Student: What is the target?

Tutor: A bacterial restriction alleviation protein of the Lar family, or possibly one domain of it. The site spans short strands and neighbouring loops, mixing aromatic side chains with acidic and basic ones. The structures and binding changes we discuss are all computed predictions, not observations.

Student: The target sequence is: MDLKPICPVCGYSELPEPPYDEQGCASFEICPSCGTEFGYDDATKPAEQLRQAWLDRGAAWWSDRRRPPAGWSGSRQLEESGLLNPKS

The starting design, a 90-residue minibinder, is: SKKELIKEIKAQLIKLEAKIIRNFELRQERIRKAEEALAAGEETVEERGGETVSESDYALGIKYKKHDIIVYIMFFIKYSRLLKLLKALN

Here is the predicted structure of the unmutated complex.
């Protein structure tokens, strides 16, 4: 199980905890970048579908209450994450 | 050691408290955005191929509110269990 605090949908890397713990239990955290709830949204749709919906909305920062880092760009975040080009 | 276990439980309580507050704020944001989407969709239902978007968004907003209650109950049960364990060690 990957314990990195990185959103598997949009690549946001500053989650306060991993989306799932070492036992596979969902955190129910909500990513401020894309709005995905881990354990709910990703239980009914694959990450790729959730990602495409976020991209269709312009890869926009989701939260009004949790502001993005200075200079944040959703497209750059996703590109730097490696989620689009996984290597074996 | 008992003292190390007590410190660990107190640290978990602090983390869970912060999680509950953070989670509550973001969940209220999800509910508000679902309600705003419903209000925006009431003006037209023919925007893209005749799909009834406002009804879908309304049902999704209701589903999120019910789910949110369940998540809050789950968080508070964990909090209560940690408190009981801490009291049992003192």
């Amino acid at each position: 199980m990957d314990l990195k605090p990185i959103c598997p949908v949009c690549g946001y890397s500053e989650l306060p905890e991993p989306p799932y713990d070492e036992q596979g239990c969902a955190s129910f955290e909500i990513c401020p970048s894309c709005g995905t709830e881990f354990g709910y949204d990703d239980a009914t749709k694959p990450a790729e579908q959730l990602r495409q919906a976020w991209l269709d909305r312009g890869a926009a920062w989701w939260s009004d209450r949790r502001r993005p880092p200075a200079g944040w760009s959703g497209s750059r975040q996703l590109e730097e994450s490696g989620l689009l080009n996984p290597k074996s | 050691s008992k003292k190390e276990l007590i410190k660990e439980i107190k640290a978990q309580l602090i983390k869970l408290e912060a999680k509950i507050i953070r989670n509550f704020e973001l969940r209220q944001e999800r509910i508000r955005k679902a309600e705003e989407a419903l209000a925006a969709g009431e003006e037209t239902v023919e925007e893209r191929g005749g799909e009834t978007v406002s009804e879908s968004d309304y049902a999704l907003g209701i589903k999120y509110k019910k789910h949110d209650i369940i998540v809050y109950i789950m968080f508070f049960i964990k909090y209560s269990r940690l408190l009981k364990l801490l009291k049992a060690l003192n």

The first variant is Y64F+H67N+V71I, in the binder's second helix. Y64 rests on target Y40, and V71 on target F28. H67 touches both and hydrogen-bonds to target E37. How does it fare?

Tutor: It is predicted to bind more weakly than the start, our baseline. I71 still meets target F28, but F64 loses steady contact and N67 keeps only target Y40. The lost hydrogen bond may contribute.

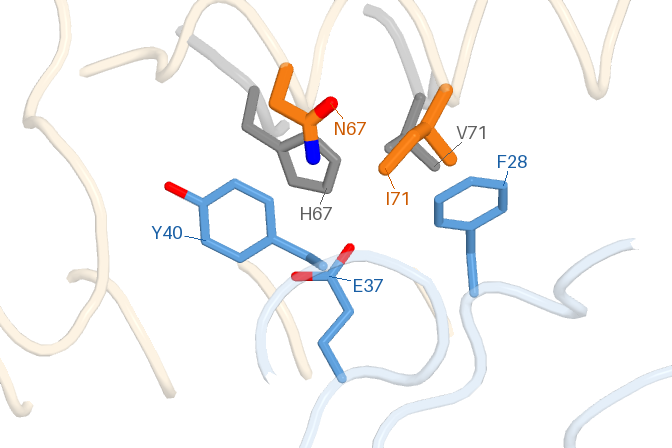
H67N and V71I beside target F28, E37 and Y40, with old side chains gray, new ones orange and target residues blue. Here and below, any dashes link polar atoms that lie close in one sampled model; the discussion ignores those that don't recur across predictions.

Student: What about R30K, in the first helix? R30 lies against target I30 and W62 and forms salt bridges with target E37 and D41.

Tutor: It scores about level, so the baseline stays. Lysine keeps the packing and the bridge to target D41, trading E37 for a hydrogen bond to the target's G35 backbone. Retaining the positive charge probably suffices here.

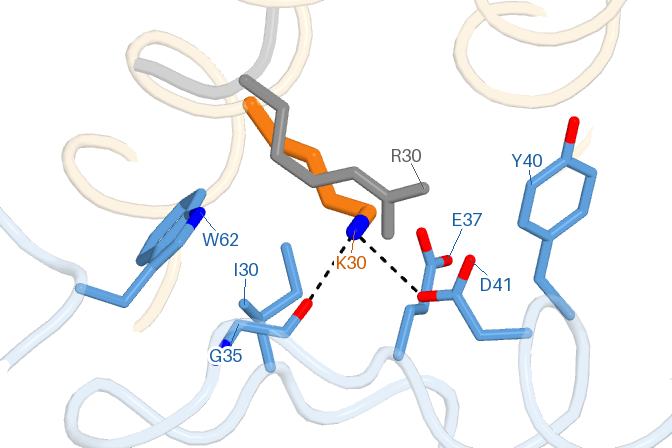
R30K with target I30, G35, E37, D41 and W62.

Student: And L26I+R27P? L26 touches target I30 and R66. R27 touches target I30, bridges to E37 and hydrogen-bonds to the F28 backbone.

Tutor: That is a far poorer predicted binder, with no reliable placement on the target. Proline removes arginine's polar contacts and disrupts helices, making it the likelier culprit.

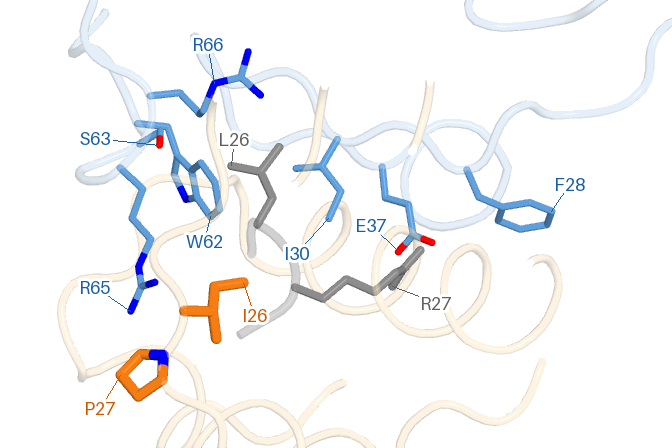
L26I and R27P laid onto the earlier pose, near target F28, I30, E37 and R66.

Student: F24K changes a first-helix residue with no steady target contact. What happens?

Tutor: It scores above the baseline and replaces it. K24 makes no steady contact either, so the contacts don't explain the gain.

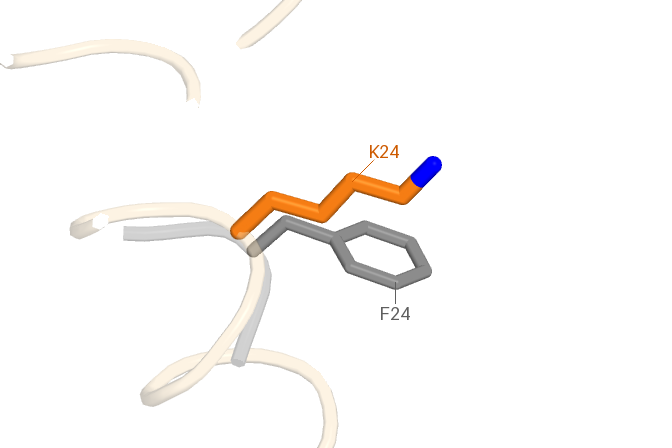
F24K, with no target residue close enough to draw.

Student: How about R30Y? In this baseline, R30 bridges to target E37 and leans on W62.

Tutor: Predicted binding is much weaker. Tyrosine still meets target W62 but cannot form the salt bridge, suggesting that packing alone is insufficient.

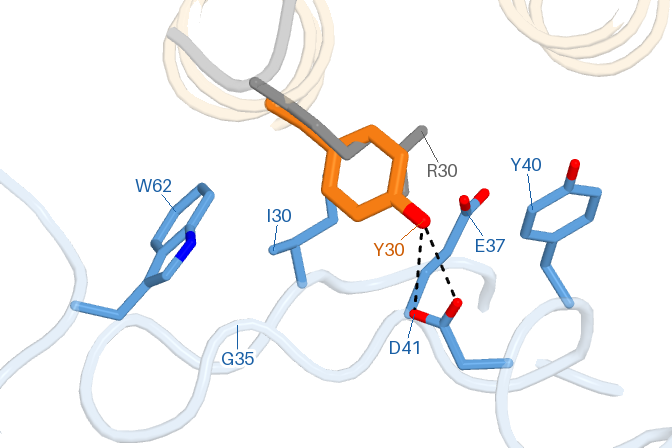
R30Y near target E37, D41 and W62.

Student: R27Y+G49N+F75N alters R27, with its links to target F28, I30 and E37. Binder G49, in a loop, grazes target K45 and A53, while second-helix F75 grazes target S27 and F28.

Tutor: It scores far below the baseline, and its position on the target is uncertain. Losing R27 is a plausible cause, though the three swaps can't be separated.

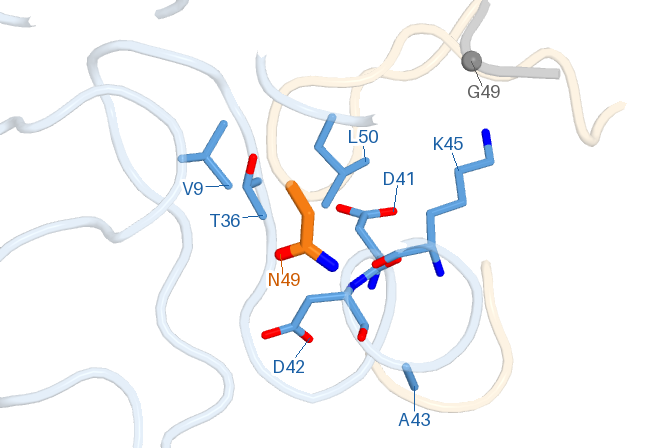
G49N laid onto the earlier pose, near target D41, K45 and L50.

Student: What of R22H+E29L, in the first helix? R22 touches target P16 and bridges to target E29. The binder's own E29 lies against target W62, S63 and R65, hydrogen-bonding to S63 and the backbone of the similarly charged D64.

Tutor: This is a poorer predicted binder. H22 touches target R66 instead, and L29 keeps the packing without the hydrogen bonds. Binder E25 also loses a bridge to target R66. The missing polar links probably add up.

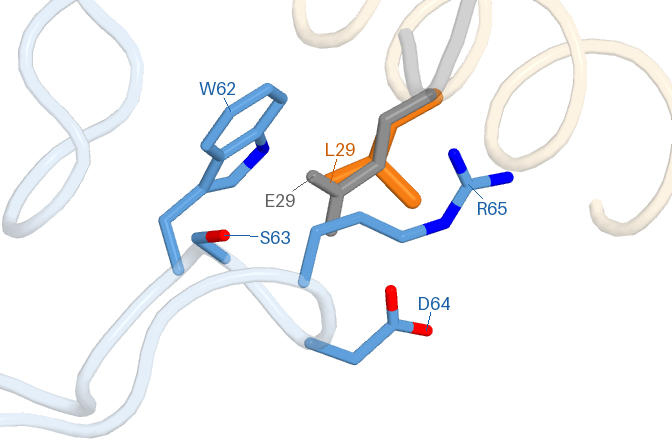
E29L beside target W62, S63, D64 and R65.

Student: R27V+G50Y replaces the arginine reaching target F28, I30 and E37, plus a loop glycine with no steady contact.

Tutor: It is predicted to bind far more weakly, with no dependable docking. Valine is short and uncharged, so it cannot replace arginine's bonds, though tyrosine might also strain the loop.

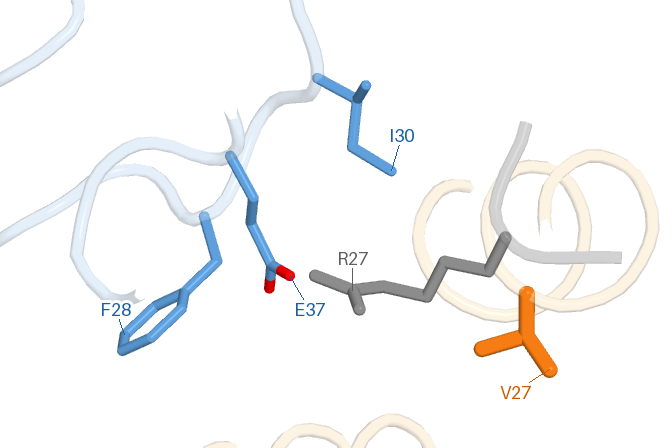
R27V with target F28, I30 and E37.

Student: And R27Y+R30I+H67K? All three original residues bond to target E37.

Tutor: The variant falls far below the baseline, and no convincing complex emerges. Changing three partners of that carboxylate together probably dismantles the polar core.

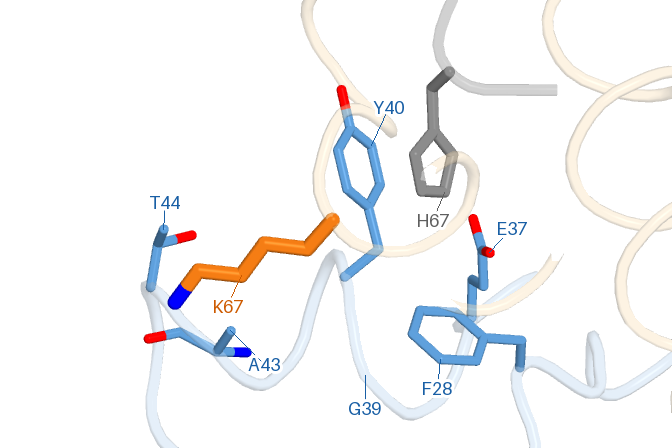
H67K laid onto the earlier pose, near target F28, E37 and Y40.

Student: What does G49H+H67Y do? G49 skims target K45 and A53. H67 sits against target F28, E37 and Y40, hydrogen-bonding to E37.

Tutor: It makes a much poorer predicted binder. H49 has no steady contact. Y67 keeps the hydrogen bond but leaves target F28, and binder R27 loses its bond to that residue's backbone. Despite new packing by binder R22 and R30, the larger ring may unsettle the fit.

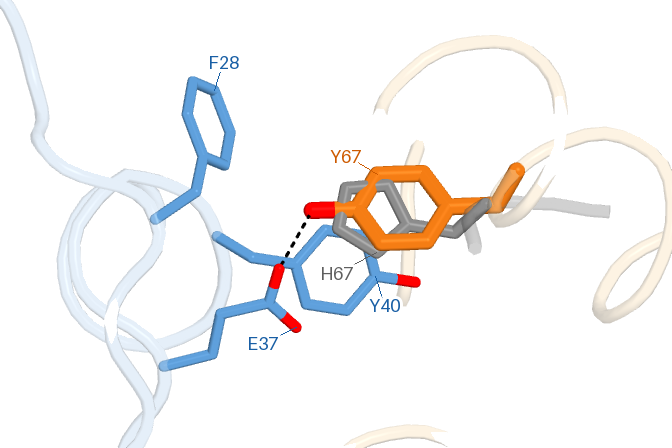
H67Y beside target F28, E37 and Y40.

Student: G50Q+Y64M changes the noncontacting loop glycine and the tyrosine resting on target Y40.

Tutor: Predicted binding is essentially unchanged, and the baseline stays. Neither new residue contacts the target steadily, so binder Y64's packing looks dispensable.

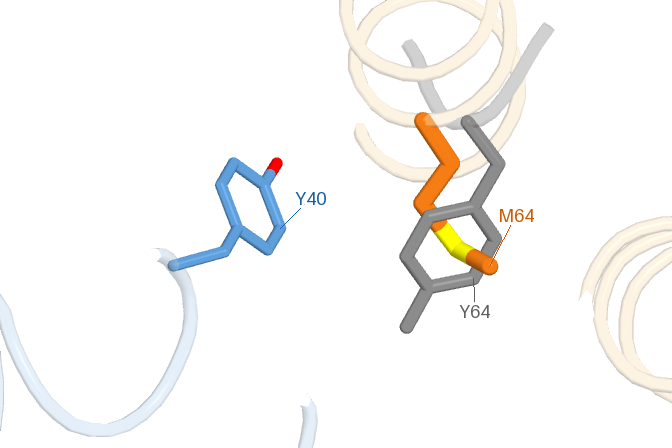
Y64M near target Y40.

Student: What about E29W, where the binder's glutamate hydrogen-bonds into the target loop from W62 to R65?

Tutor: It scores well below the baseline, a large drop. Tryptophan touches only target W62, while binder R30 and K33 lose their contacts with that residue and binder E25 loses its bridge. New contacts with target G35 and Y40 don't compensate. The bulky ring may displace its neighbours.

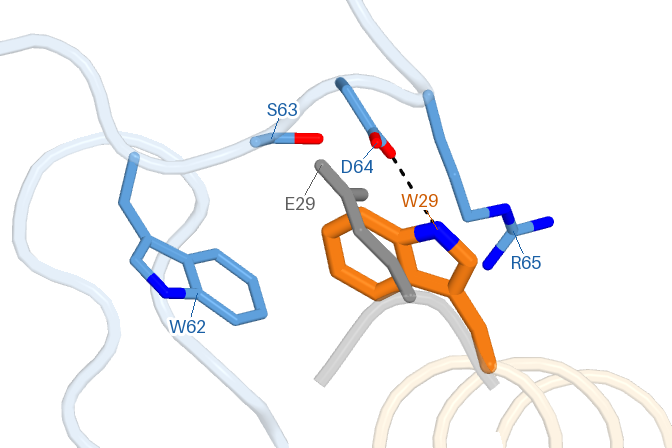
E29W against target W62, S63, D64 and R65.

Student: And E29Y, replacing that same loop-binding glutamate?

Tutor: It too is predicted to bind far more weakly. Tyrosine meets target W62, D64 and R65 and hydrogen-bonds to D64, and binder F75 settles on target F28. But binder K19, R22 and E25 all lose contacts. This loop seems to prefer a slender polar partner to an aromatic one.

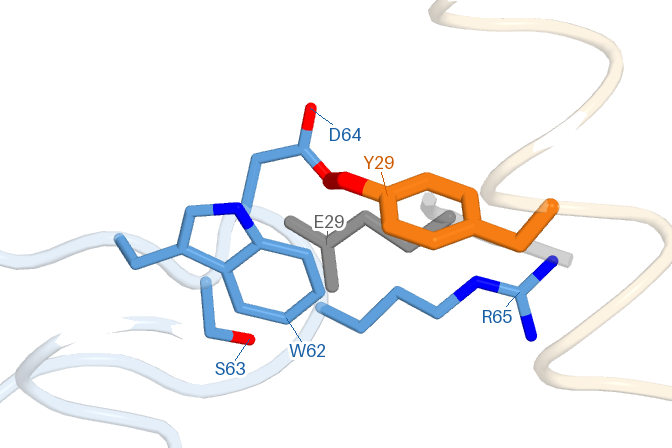
E29Y against target W62, D64 and R65.

Student: R27I+R48Q+E51F changes R27, the partner of target F28, I30 and E37, and two loop residues. R48 makes a backbone hydrogen bond to target K45, which E51 just brushes.

Tutor: It is a far poorer predicted binder, without a trustworthy pose. Again R27 is replaced, and again other swaps cloud the blame.

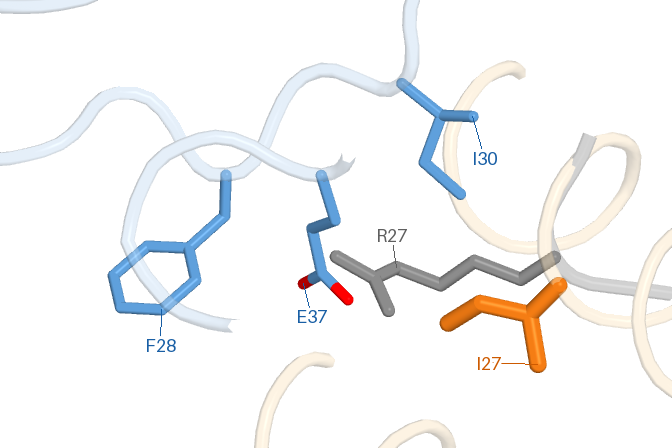
R27I laid onto the earlier pose, near target F28, I30 and E37.

Student: How does Q12E+L26D+F75Y do? First-helix Q12 has no steady contact, L26 touches target I30, and F75 grazes target S27 and F28.

Tutor: It is predicted to bind more tightly and becomes the baseline. D26 touches target I30 and W62 and bridges to R65 and R66, while E12 and Y75 add no contacts. Binder R48 gains contacts with target C34 and G35, though binder E25 and E29 lose some. An acid facing two arginines is the likeliest explanation, but no variant isolates it.

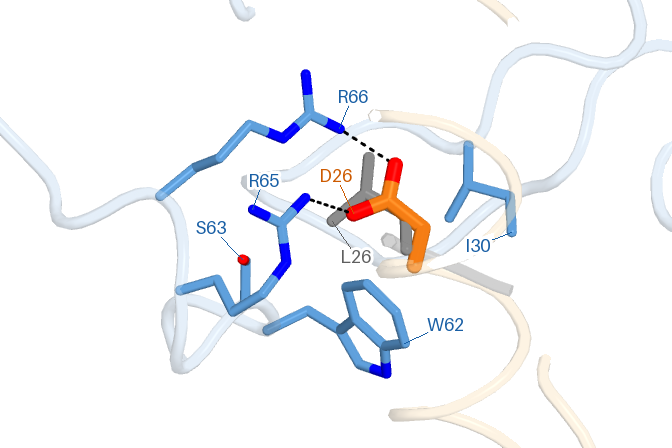
L26D with target I30, W62, R65 and R66.

Student: What does R30K do on this baseline, where R30 bridges to target E37 and touches W62?

Tutor: Here it scores far below the baseline. The pose shifts, with lysine bridging to target D64 instead and binder R27 losing its bond to the target's F28 backbone. The earlier tolerance for lysine apparently depended on the surrounding sequence.

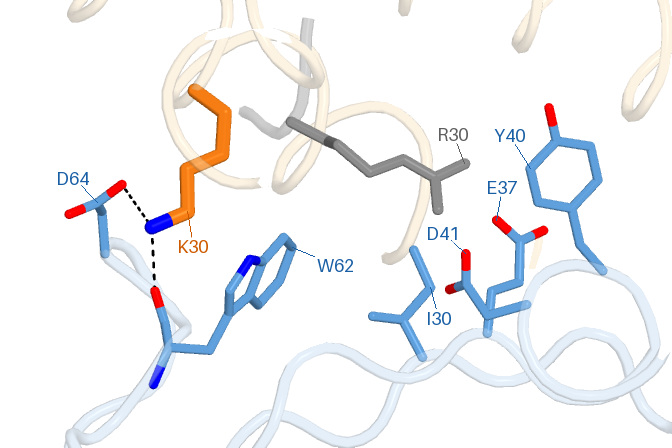
R30K near target E37, W62 and D64.

Student: D26S+R30H+R48D replaces the residues bridging to target R65, R66 and E37. R48 currently contacts target C34, G35, D41 and R57.

Tutor: Predicted binding is far weaker, and the binder finds no reliable position. Removing complementary charges on both sides probably hurts, and D48 might repel target D41.

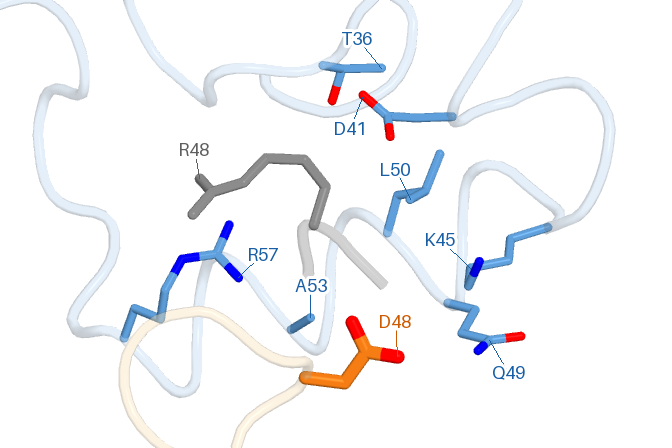
R48D laid onto the earlier pose, near target D41, K45 and R57.

Student: What about R27N alone, given R27's bonds to target E37 and the F28 backbone?

Tutor: It scores below the baseline. Asparagine only brushes target I30 and E37, and new salt bridges from binder K19 and R22 don't make up for it. This isolated swap suggests that arginine's reach and charge matter.

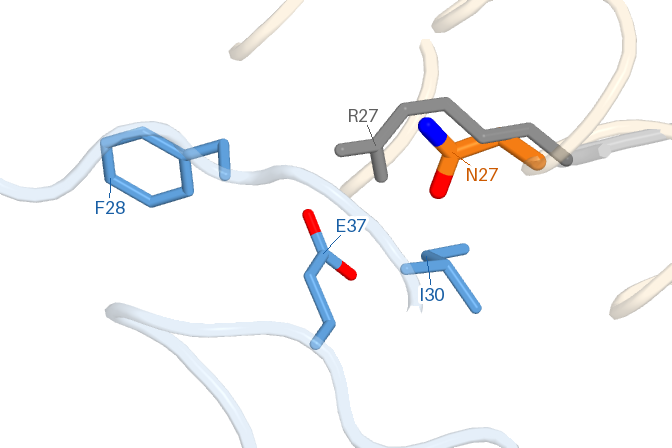
N27 from R27N beside target F28, I30 and E37.

Student: And L13I+Y75F? First-helix L13 has no steady contact, and Y75 grazes target S27 and F28.

Tutor: That is a better predicted binder, and both swaps are kept. I13 stays off the interface, while the restored F75 packs against target F28. Closer aromatic contact may help, though I13 could act indirectly.

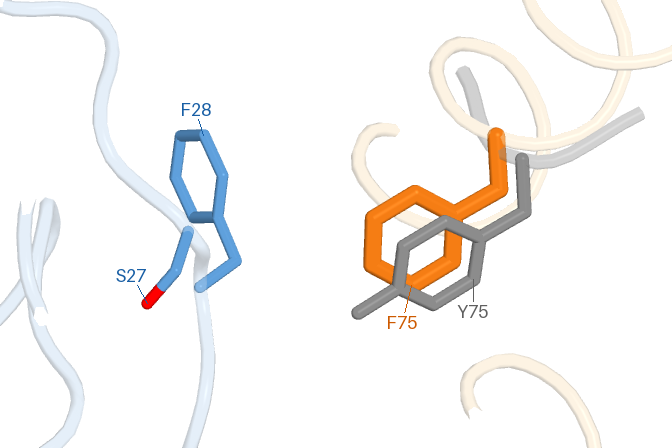
Y75F near target S27 and F28.

Student: Which design is best overall?

Tutor: That one, carrying Q12E+L13I+F24K+L26D relative to the start. It is predicted to bind far more tightly than the starting design, with a confidently modelled interface. Its sequence is: SKKELIKEIKAEIIKLEAKIIRNKEDRQERIRKAEEALAAGEETVEERGGETVSESDYALGIKYKKHDIIVYIMFFIKYSRLLKLLKALN

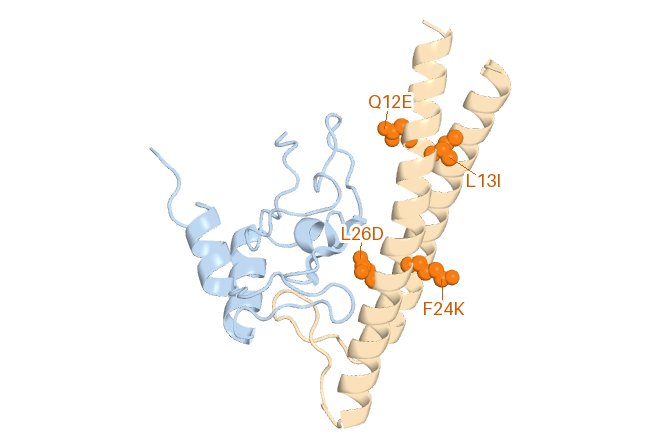
The final complex, with the target pale blue, the binder pale orange and side chains differing from the start as orange spheres.

Student: So what does this target want from a binder?

Tutor: The predictions favor arginines at binder positions 27 and 30, both pairing with target E37, with R27 also bonding to the target's F28 backbone. Binder H67 adds a hydrogen bond to that same glutamate. Facing the target's W62 to R66 loop, they favor glutamate at binder 29 and probably aspartate at 26.

Binder V71, M74 and F75 provide hydrophobic cover for target F28, and binder K19 and R22 pair with target E17 and E29, although none of these is tested alone. Binder position 64 appears more forgiving.

The predictions argue against shortening or neutralizing binder R27, placing aromatic rings at 29 or 30, and assuming that lysine can stand in for R30 once the rest of the design has changed.